Student: The target is a bacterial adenine-specific, site-specific DNA methyltransferase, or possibly one domain of it: MINIQAKPILKWAGGKTQMLGDLLPKVPSSYGRYIEPFFGGGAMFFTLQPEQAIISDSNPELINLYRQVADNVDDVILRLKKYENSSEMFYSVRSQDWTKLPKSEAAARTIFLNKTCFNGLYRVNKKGQFNVPFGKYKNPKICDEAGLKAASDALKKAEIICGD

The starting minibinder is: MSDDDELRATGAKLIYRARNLKIYMFVAPDPDDPDWKVFALIIRRRRGSGSVEVDLVIVPNLEAARRVVERVVAEDEDDDD

Computed backbone of the complex, before any changes:
């Protein structure tokens, strides 16, 4: 049931998985649904890997990412493998309007920007445009194919909702 | 041992009680960031079918926890007159 390869897809501030040692013993041995309305990076979700879940976030780009990994992970991986870790590609990709891209390409873009940006942040301006600068890492792990497939299996068990 | 007794034994606090609804809460701090916490709400409902449903809700802060509690309580008040 728990797949140790199913880890958070995105680097995410304030959601450290190290906390889960305190939380896991306190989780009831039996419950019906897992509900996480401020999903963000989903560290708790990927640790617990619930059999029935409802996850949501108000950010439509994040929701597109999770839906595409749940339903179209192979296409997301294919598109993600085409990215290169360079300043030129980063700023070209960042400048795109993700709402105009095919959904799986927009999902791959989200991962690429997160893995190659400064400090692995996810930050958008008031217009919803990603605004974190290039991170200049030497060899970032942009495409974790096995991790993405495992995350896909976990996310398939969730109803993924855009909203509050 | 009832489900209520199991929850109290884990250290979850009962924060709301009504005829068909109980809500428990516990908090887990982040050892790497002392200001970051995970708030877990355990929501026990008795449905119209007579079944007891238990949901686990994870939120990042007390304000989000408060909003969830308020919404759940409002929904229960609409059902229970």
């Amino acid at each position: 049931m728990i797949n140790i390869q199913a880890k958070p897809i995105l680097k995410w501030a304030g959601g450290k998985t190290q906390m889960l040692g305190d939380l896991l013993p306190k989780v009831p041995s039996s419950y019906g649904r897992y509900i996480e309305p401020f999903f963000g990076g989903g560290a708790m979700f990927f640790t617990l890997q619930p059999e029935q879940a409802i996850i949501s976030d108000s950010n439509p780009e994040l929701i597109n990412l999770y839906r595409q990994v749940a339903d179209n992970v192979d296409d997301v991986i294919l598109r993600l493998k085409k990215y290169e870790n360079s300043s030129e590609m980063f700023y070209s990709v960042r400048s795109q309007d993700w709402t105009k891209l095919p959904k799986s390409e927009a999902a791959a873009r989200t991962i690429f920007l997160n893995k190659t940006c400064f400090n692995g942040l996810y930050r958008v301006n008031k217009k919803g445009q990603f605004n974190v600068p290039f991170g200049k890492y030497k060899n970032p792990k942009i495409c974790d194919e096995a991790g993405l497939k495992a995350a896909s299996d976990a996310l398939k068990k969730a109803e993924i909702i855009c909203g509050d | 041992m009832s489900d209520d007794d199991e929850l109290r034994a884990t250290g979850a606090k009962l924060i709301y009680r009504a005829r068909n609804l109980k809500i428990y809460m516990f908090v887990a701090p982040d050892p790497d960031d002392p200001d970051w916490k995970v708030f877990a709400l355990i929501i026990r409902r008795r449905r119209g079918s007579g079944s007891v449903e238990v949901d686990l809700v994870i939120v990042p802060n007390l304000e989000a926890a408060r909003r969830v509690v308020e919404r759940v309580v409002a929904e229960d008040e609409d059902d229970d007159d």

Tutor: All the structures and binding effects here are computed predictions, with no laboratory measurement behind them.

Student: The first mutant has leucine in place of Asp3, a first-helix residue with no steady target contact. Is it predicted to bind more strongly?

Tutor: Yes, it appears to, and it becomes the parent. Leu3 packs against the target's Pro28, as binder Glu6 now does too. A nonpolar side chain probably suits the proline ring better than a carboxylate.

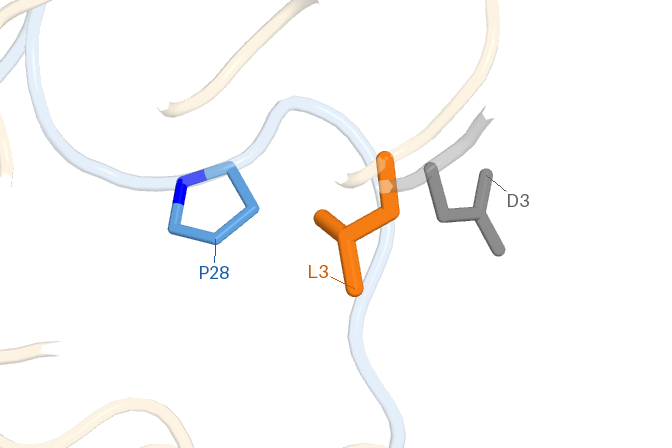
Leucine in place of Asp3 by target Pro28, with the old side chain gray, the new one orange and the target blue. Dashes in these pictures mark polar contacts in a single prediction; a bond that most other predictions lack is treated as absent in the text.

Student: Asp55, on the binder's fourth strand, touches target Arg33 and Ile35 and forms a salt bridge with the arginine. Would binding be better or worse with glycine there?

Tutor: Far worse, the prediction says, and no reliable pose emerges. Glycine gives up the charge pair and may also loosen a strand that pairs with the target's own.

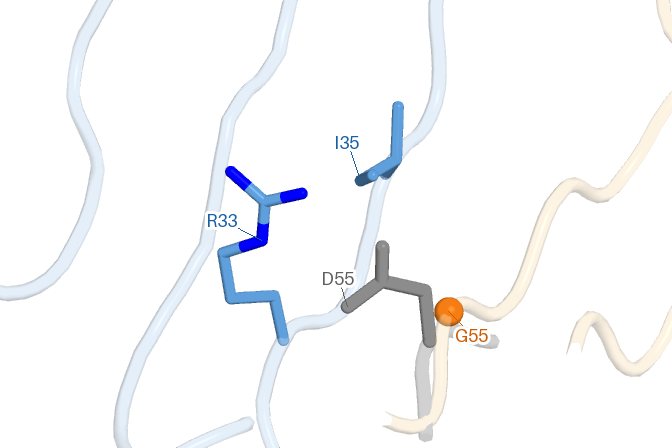
Glycine in place of Asp55, overlaid on the parent's pose, with target Arg33 and Ile35.

Student: How do you rate serine in place of Thr10, which rests against target Lys26 from the first helix?

Tutor: Most likely neutral, so the parent stays. Serine still reaches Lys26, suggesting that threonine's methyl group adds little.

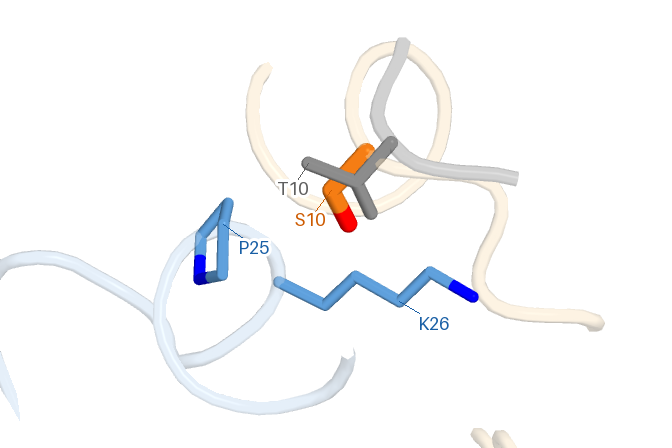
Serine in place of Thr10, with target Pro25 and Lys26.

Student: Take threonine in place of Ala28 with asparagine in place of Ile58. Ala28, on the second strand, touches target Leu23. Ile58, on the fourth, contacts target Tyr34, Glu36 and Met44, and its backbone hydrogen-bonds to Ile35. How does this mutant compare with the parent?

Tutor: It is predicted to bind far worse, with no dependable pose. Both substitutions bring polar groups to largely nonpolar contacts, so either or both could be responsible.

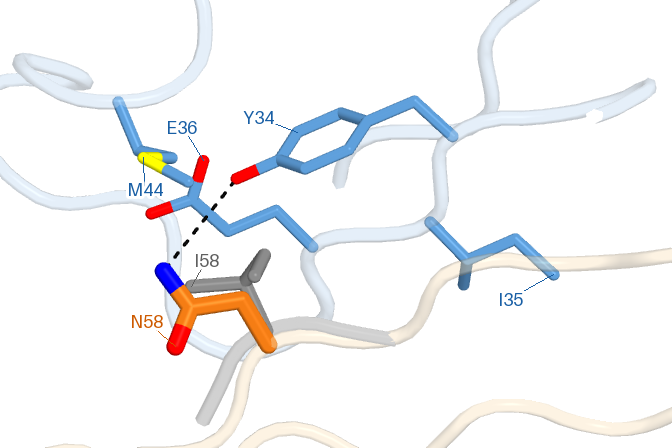
Asparagine in place of Ile58, with target Tyr34, Ile35, Glu36 and Met44.

Student: Consider threonine in place of Glu6 with tyrosine in place of Thr10. Glu6 lies against target Pro28 and Ser29, hydrogen-bonding to the serine's side chain and backbone, while Thr10 touches Lys26. Keep, cut or indifferent?

Tutor: Cut, as predicted binding worsens. Tyr10 still meets Lys26, but Thr6 has no steady contact. Binder Asp30 gains contact with target Met19, and Asp55 a hydrogen bond to Arg33's backbone. Losing the Ser29 bonds is a plausible cause, though the tyrosine may contribute.

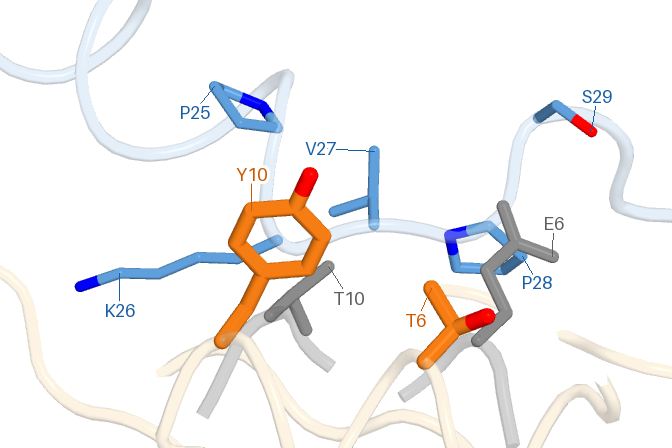
Threonine in place of Glu6 and tyrosine in place of Thr10, with target Pro25 through Ser29.

Student: Is histidine in place of Asp55, the partner of target Arg33 and Ile35, predicted to strengthen binding?

Tutor: No, binding appears weaker, and the pose is uncertain. Histidine, like glycine, lacks a negative charge, which points to the salt bridge as important.

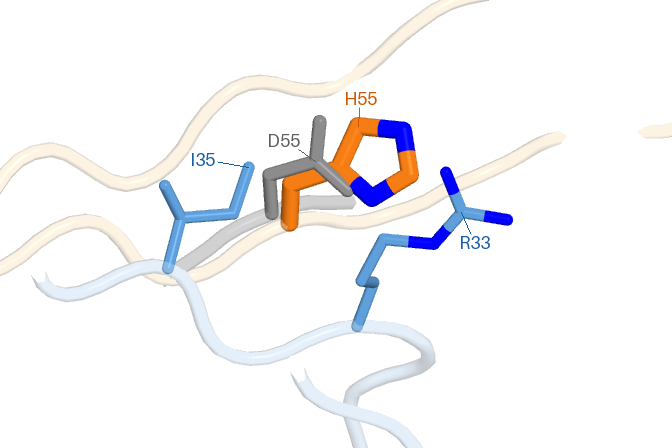
Histidine in place of Asp55, with target Arg33 and Ile35.

Student: Trp36, in a binder loop, touches target Gly14 in the parent. Better or worse with glutamate there?

Tutor: Better, by the prediction, and this becomes the parent, with Leu3 retained. Glu36 has no steady contact itself. However, binder Val27 gains a backbone hydrogen bond to target Lys26, and binder Pro29 meets target Met19 and Asp22, while Pro31 leaves Met19. Removing the bulky ring may let this region settle differently.

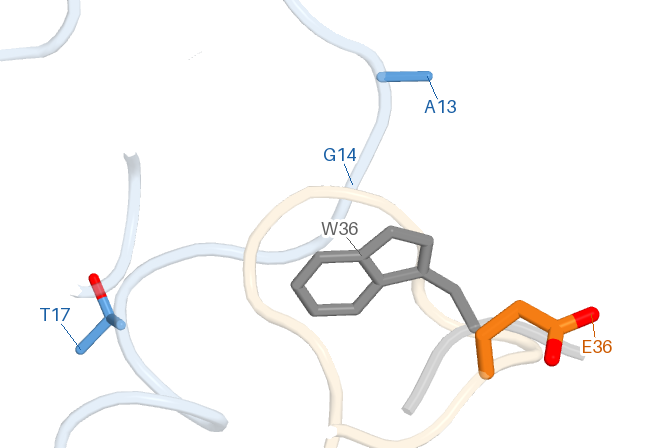
Glutamate in place of Trp36, with target Ala13, Gly14 and Thr17.

Student: Rate lysine in place of Asp32. That loop residue now contacts target Trp12 and Ala43 and shares a backbone hydrogen bond with Gly14.

Tutor: Probably neutral, so it isn't carried forward. Lys32 lies against target Gln18 instead, binder Glu36 pairs with target Lys16, and binder Val38 reaches Met19. Meanwhile binder Phe26, Val27 and Pro29 each lose contacts. The gains and losses may simply cancel.

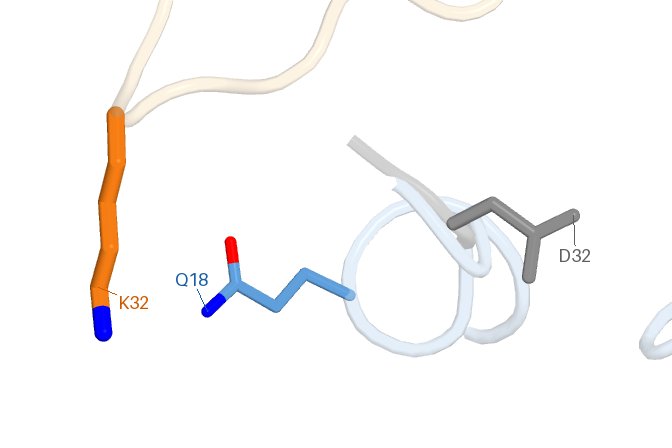
Lysine in place of Asp32 by target Gln18, with the parent overlaid on the mutant's pose.

Student: Leu56, on the fourth strand, packs against target Tyr31 and Tyr34, with backbone hydrogen bonds to Arg33 and Ile35. How does tyrosine there compare with the parent?

Tutor: Predicted binding is far worse, and the binder cannot be placed with confidence. The site probably fits leucine closely, so a rigid ring with a hydroxyl could disrupt the strand pairing.

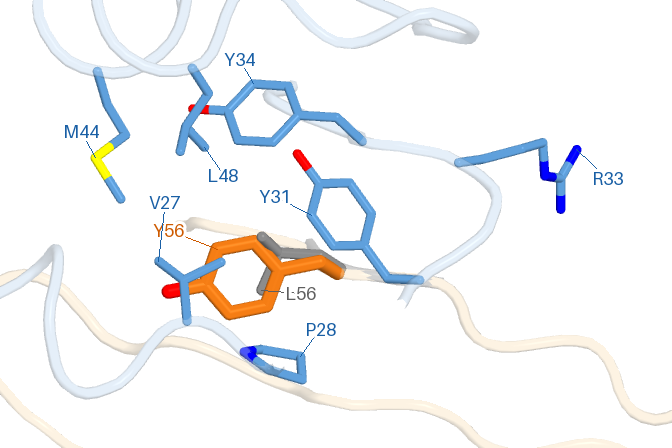
Tyrosine in place of Leu56, with target Val27, Pro28, Tyr31, Arg33, Tyr34, Met44 and Leu48.

Student: What is your call on glutamate in place of Asp55 with valine in place of Leu56? Those are the residues that pair with target Arg33 and nestle against its Tyr31 and Tyr34.

Tutor: Cut. Expected binding falls sharply, again without a trustworthy pose. Glutamate keeps the charge but is longer, and valine stays nonpolar but is shorter. Exact shape seems to matter, though this mutant cannot say at which position.

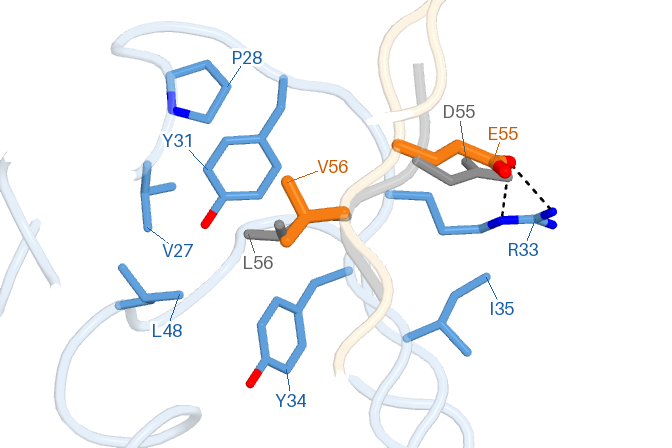
Glutamate in place of Asp55 and valine in place of Leu56, with target residues including Tyr31, Arg33, Tyr34 and Ile35.

Student: Now combine lysine in place of Asp32, which contacts target Trp12, Gly14 and Ala43, with tyrosine in place of Phe39, a third-strand residue without steady contact. Is stronger binding predicted?

Tutor: No, it appears comparable, and the parent stands. Lys32 only grazes target Gln18, Tyr39 makes no steady contact, and neighboring contacts are again traded. Since the lysine alone was also neutral, the added hydroxyl seems to matter little.

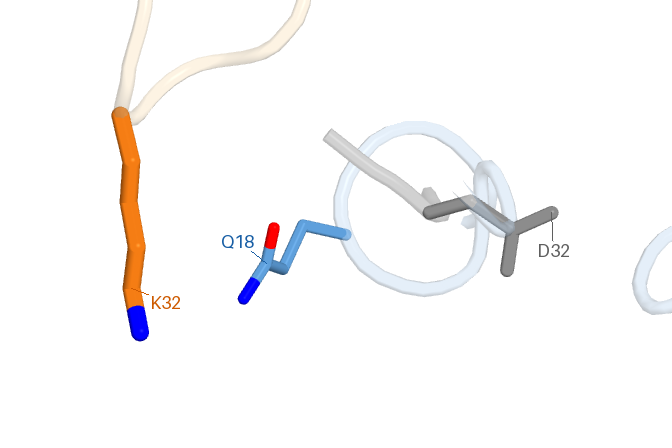
Lysine in place of Asp32 near target Gln18, with the parent superimposed on this mutant's pose.

Student: Arg67, in the binder's second helix, has no steady target contact. Better or worse with tyrosine?

Tutor: Worse, according to the prediction. Tyrosine makes no lasting contact either, so the contacts don't explain the drop.

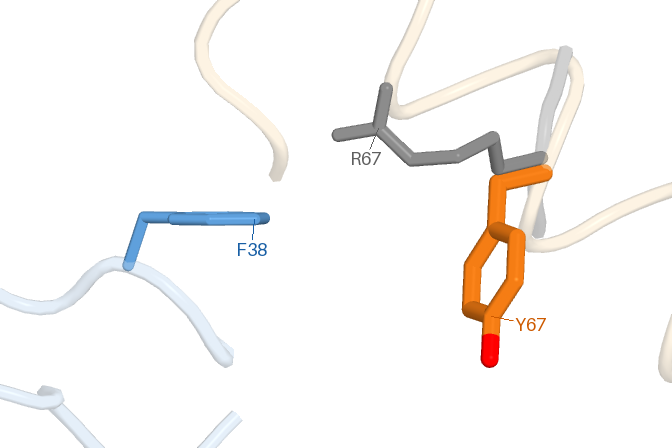
Tyrosine in place of Arg67, with target Phe38.

Student: How would you rate tryptophan in place of Phe26, which sits on the second strand against target Lys26 and Val27?

Tutor: Most likely harmful. Tryptophan touches target Leu23, Lys26 and Met44 and hydrogen-bonds to Lys26's backbone. But binder Val27 loses its own bond to Lys26, and Pro29 leaves target Asp22. The larger ring may win its contacts by displacing the strand.

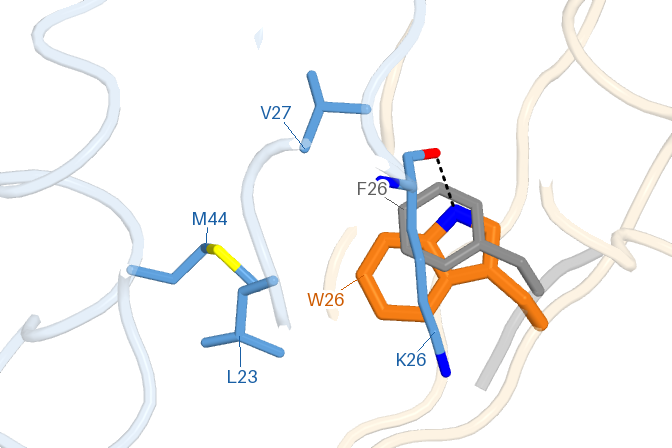
Tryptophan in place of Phe26, with target Leu23, Lys26, Val27 and Met44.

Student: Ala64, in the second helix, touches target Phe38. With valine there, how does the binder compare with the parent?

Tutor: It should bind comparably, so alanine stays. Valine keeps the Phe38 contact, while binder Pro29 loses touch with Asp22. There seems to be room for extra bulk but little reward.

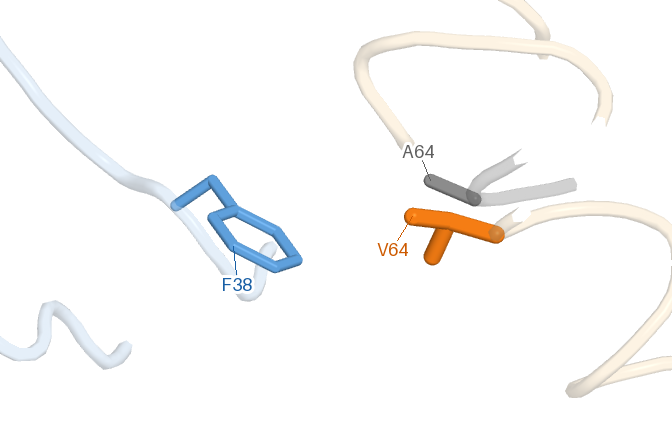
Valine in place of Ala64, with target Phe38.

Student: Take lysine in place of Pro29 with glutamine in place of Glu53. Pro29, on the second strand, contacts target Met19 and Asp22, while Glu53, on the fourth, has no steady contact. Keep, cut or indifferent?

Tutor: Keep. Predicted binding improves greatly, making this the parent. Lys29 forms a backbone hydrogen bond with Asp22, and Gln53 just brushes Arg33. Binder Leu3, Ala28 and Asp30 pick up target Pro28, Asp22 and Gln18 respectively, while Pro31 leaves Ala43 and Asp32 leaves Trp12 and Ala43. Replacing proline frees a backbone NH, which could explain the new bond, but neither substitution is isolated to earn the credit.

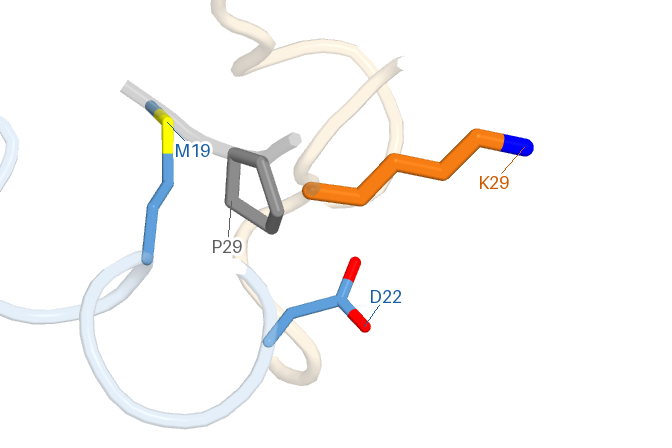
Lysine in place of Pro29, with target Met19 and Asp22.

Student: Is alanine in place of Glu6, which touches target Pro28 and hydrogen-bonds to Ser29, predicted to bind more strongly?

Tutor: No, it appears weaker, so glutamate stays. Ala6 has no steady contact, and the parent's salt bridge between binder Glu36 and target Lys16 also disappears. As with threonine, the side chain is probably too short to reach Ser29.

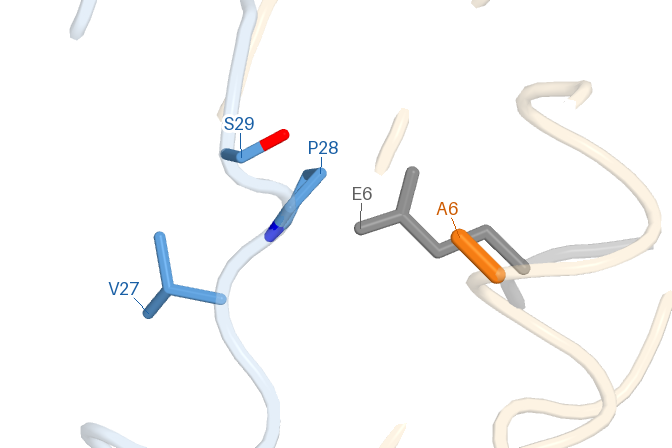
Alanine in place of Glu6, with target Val27, Pro28 and Ser29.

Student: Which design comes out best overall?

Tutor: The one carrying Leu3, Lys29, Glu36 and Gln53. It has a confidently modelled interface and is predicted to bind far better than the start: MSLDDELRATGAKLIYRARNLKIYMFVAKDPDDPDEKVFALIIRRRRGSGSVQVDLVIVPNLEAARRVVERVVAEDEDDDD

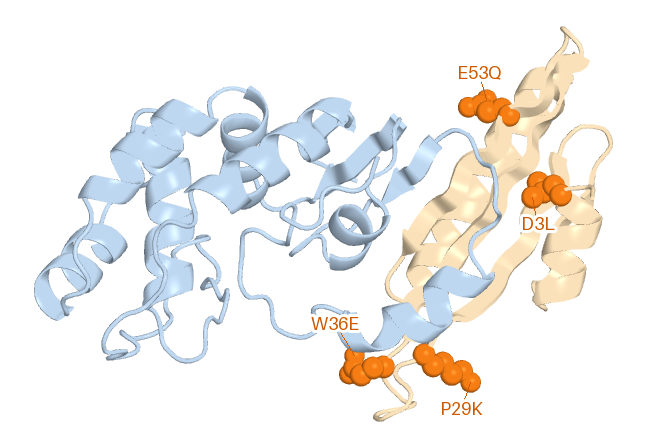
The final complex, with the target pale blue, the binder pale orange and the side chains that differ from the start as orange spheres.

Student: What does this target want from a binder?

Tutor: The predictions favor a strand, binder Val54 to Ile58, whose backbone pairs with target Gly32 to Ile35. Along it they favor aspartate at 55 for Arg33, leucine at 56 against Tyr31 and Tyr34, and probably nonpolar isoleucine at 58. Binder Val59, Pro60 and Ala64 extend the contact over target Pro37 and Phe38.

On the first helix, they favor nonpolar Leu3 and Leu7 at target Pro28, with Glu6 reaching Ser29. Threonine and serine both serve at 10. On the second strand, they favor phenylalanine at 26 and backbone bonds from binder Val27 and Lys29 to target Lys26 and Asp22, though Lys29 is only seen together with Gln53. At binder position 36, glutamate beats tryptophan and ends up paired with target Lys16.

They argue against removing the charge at 55, enlarging 26 or 56, shortening 6, and putting tyrosine at 67. As the tryptophan at 26 suggests, extra contacts for one side chain may not repay what its neighbors lose.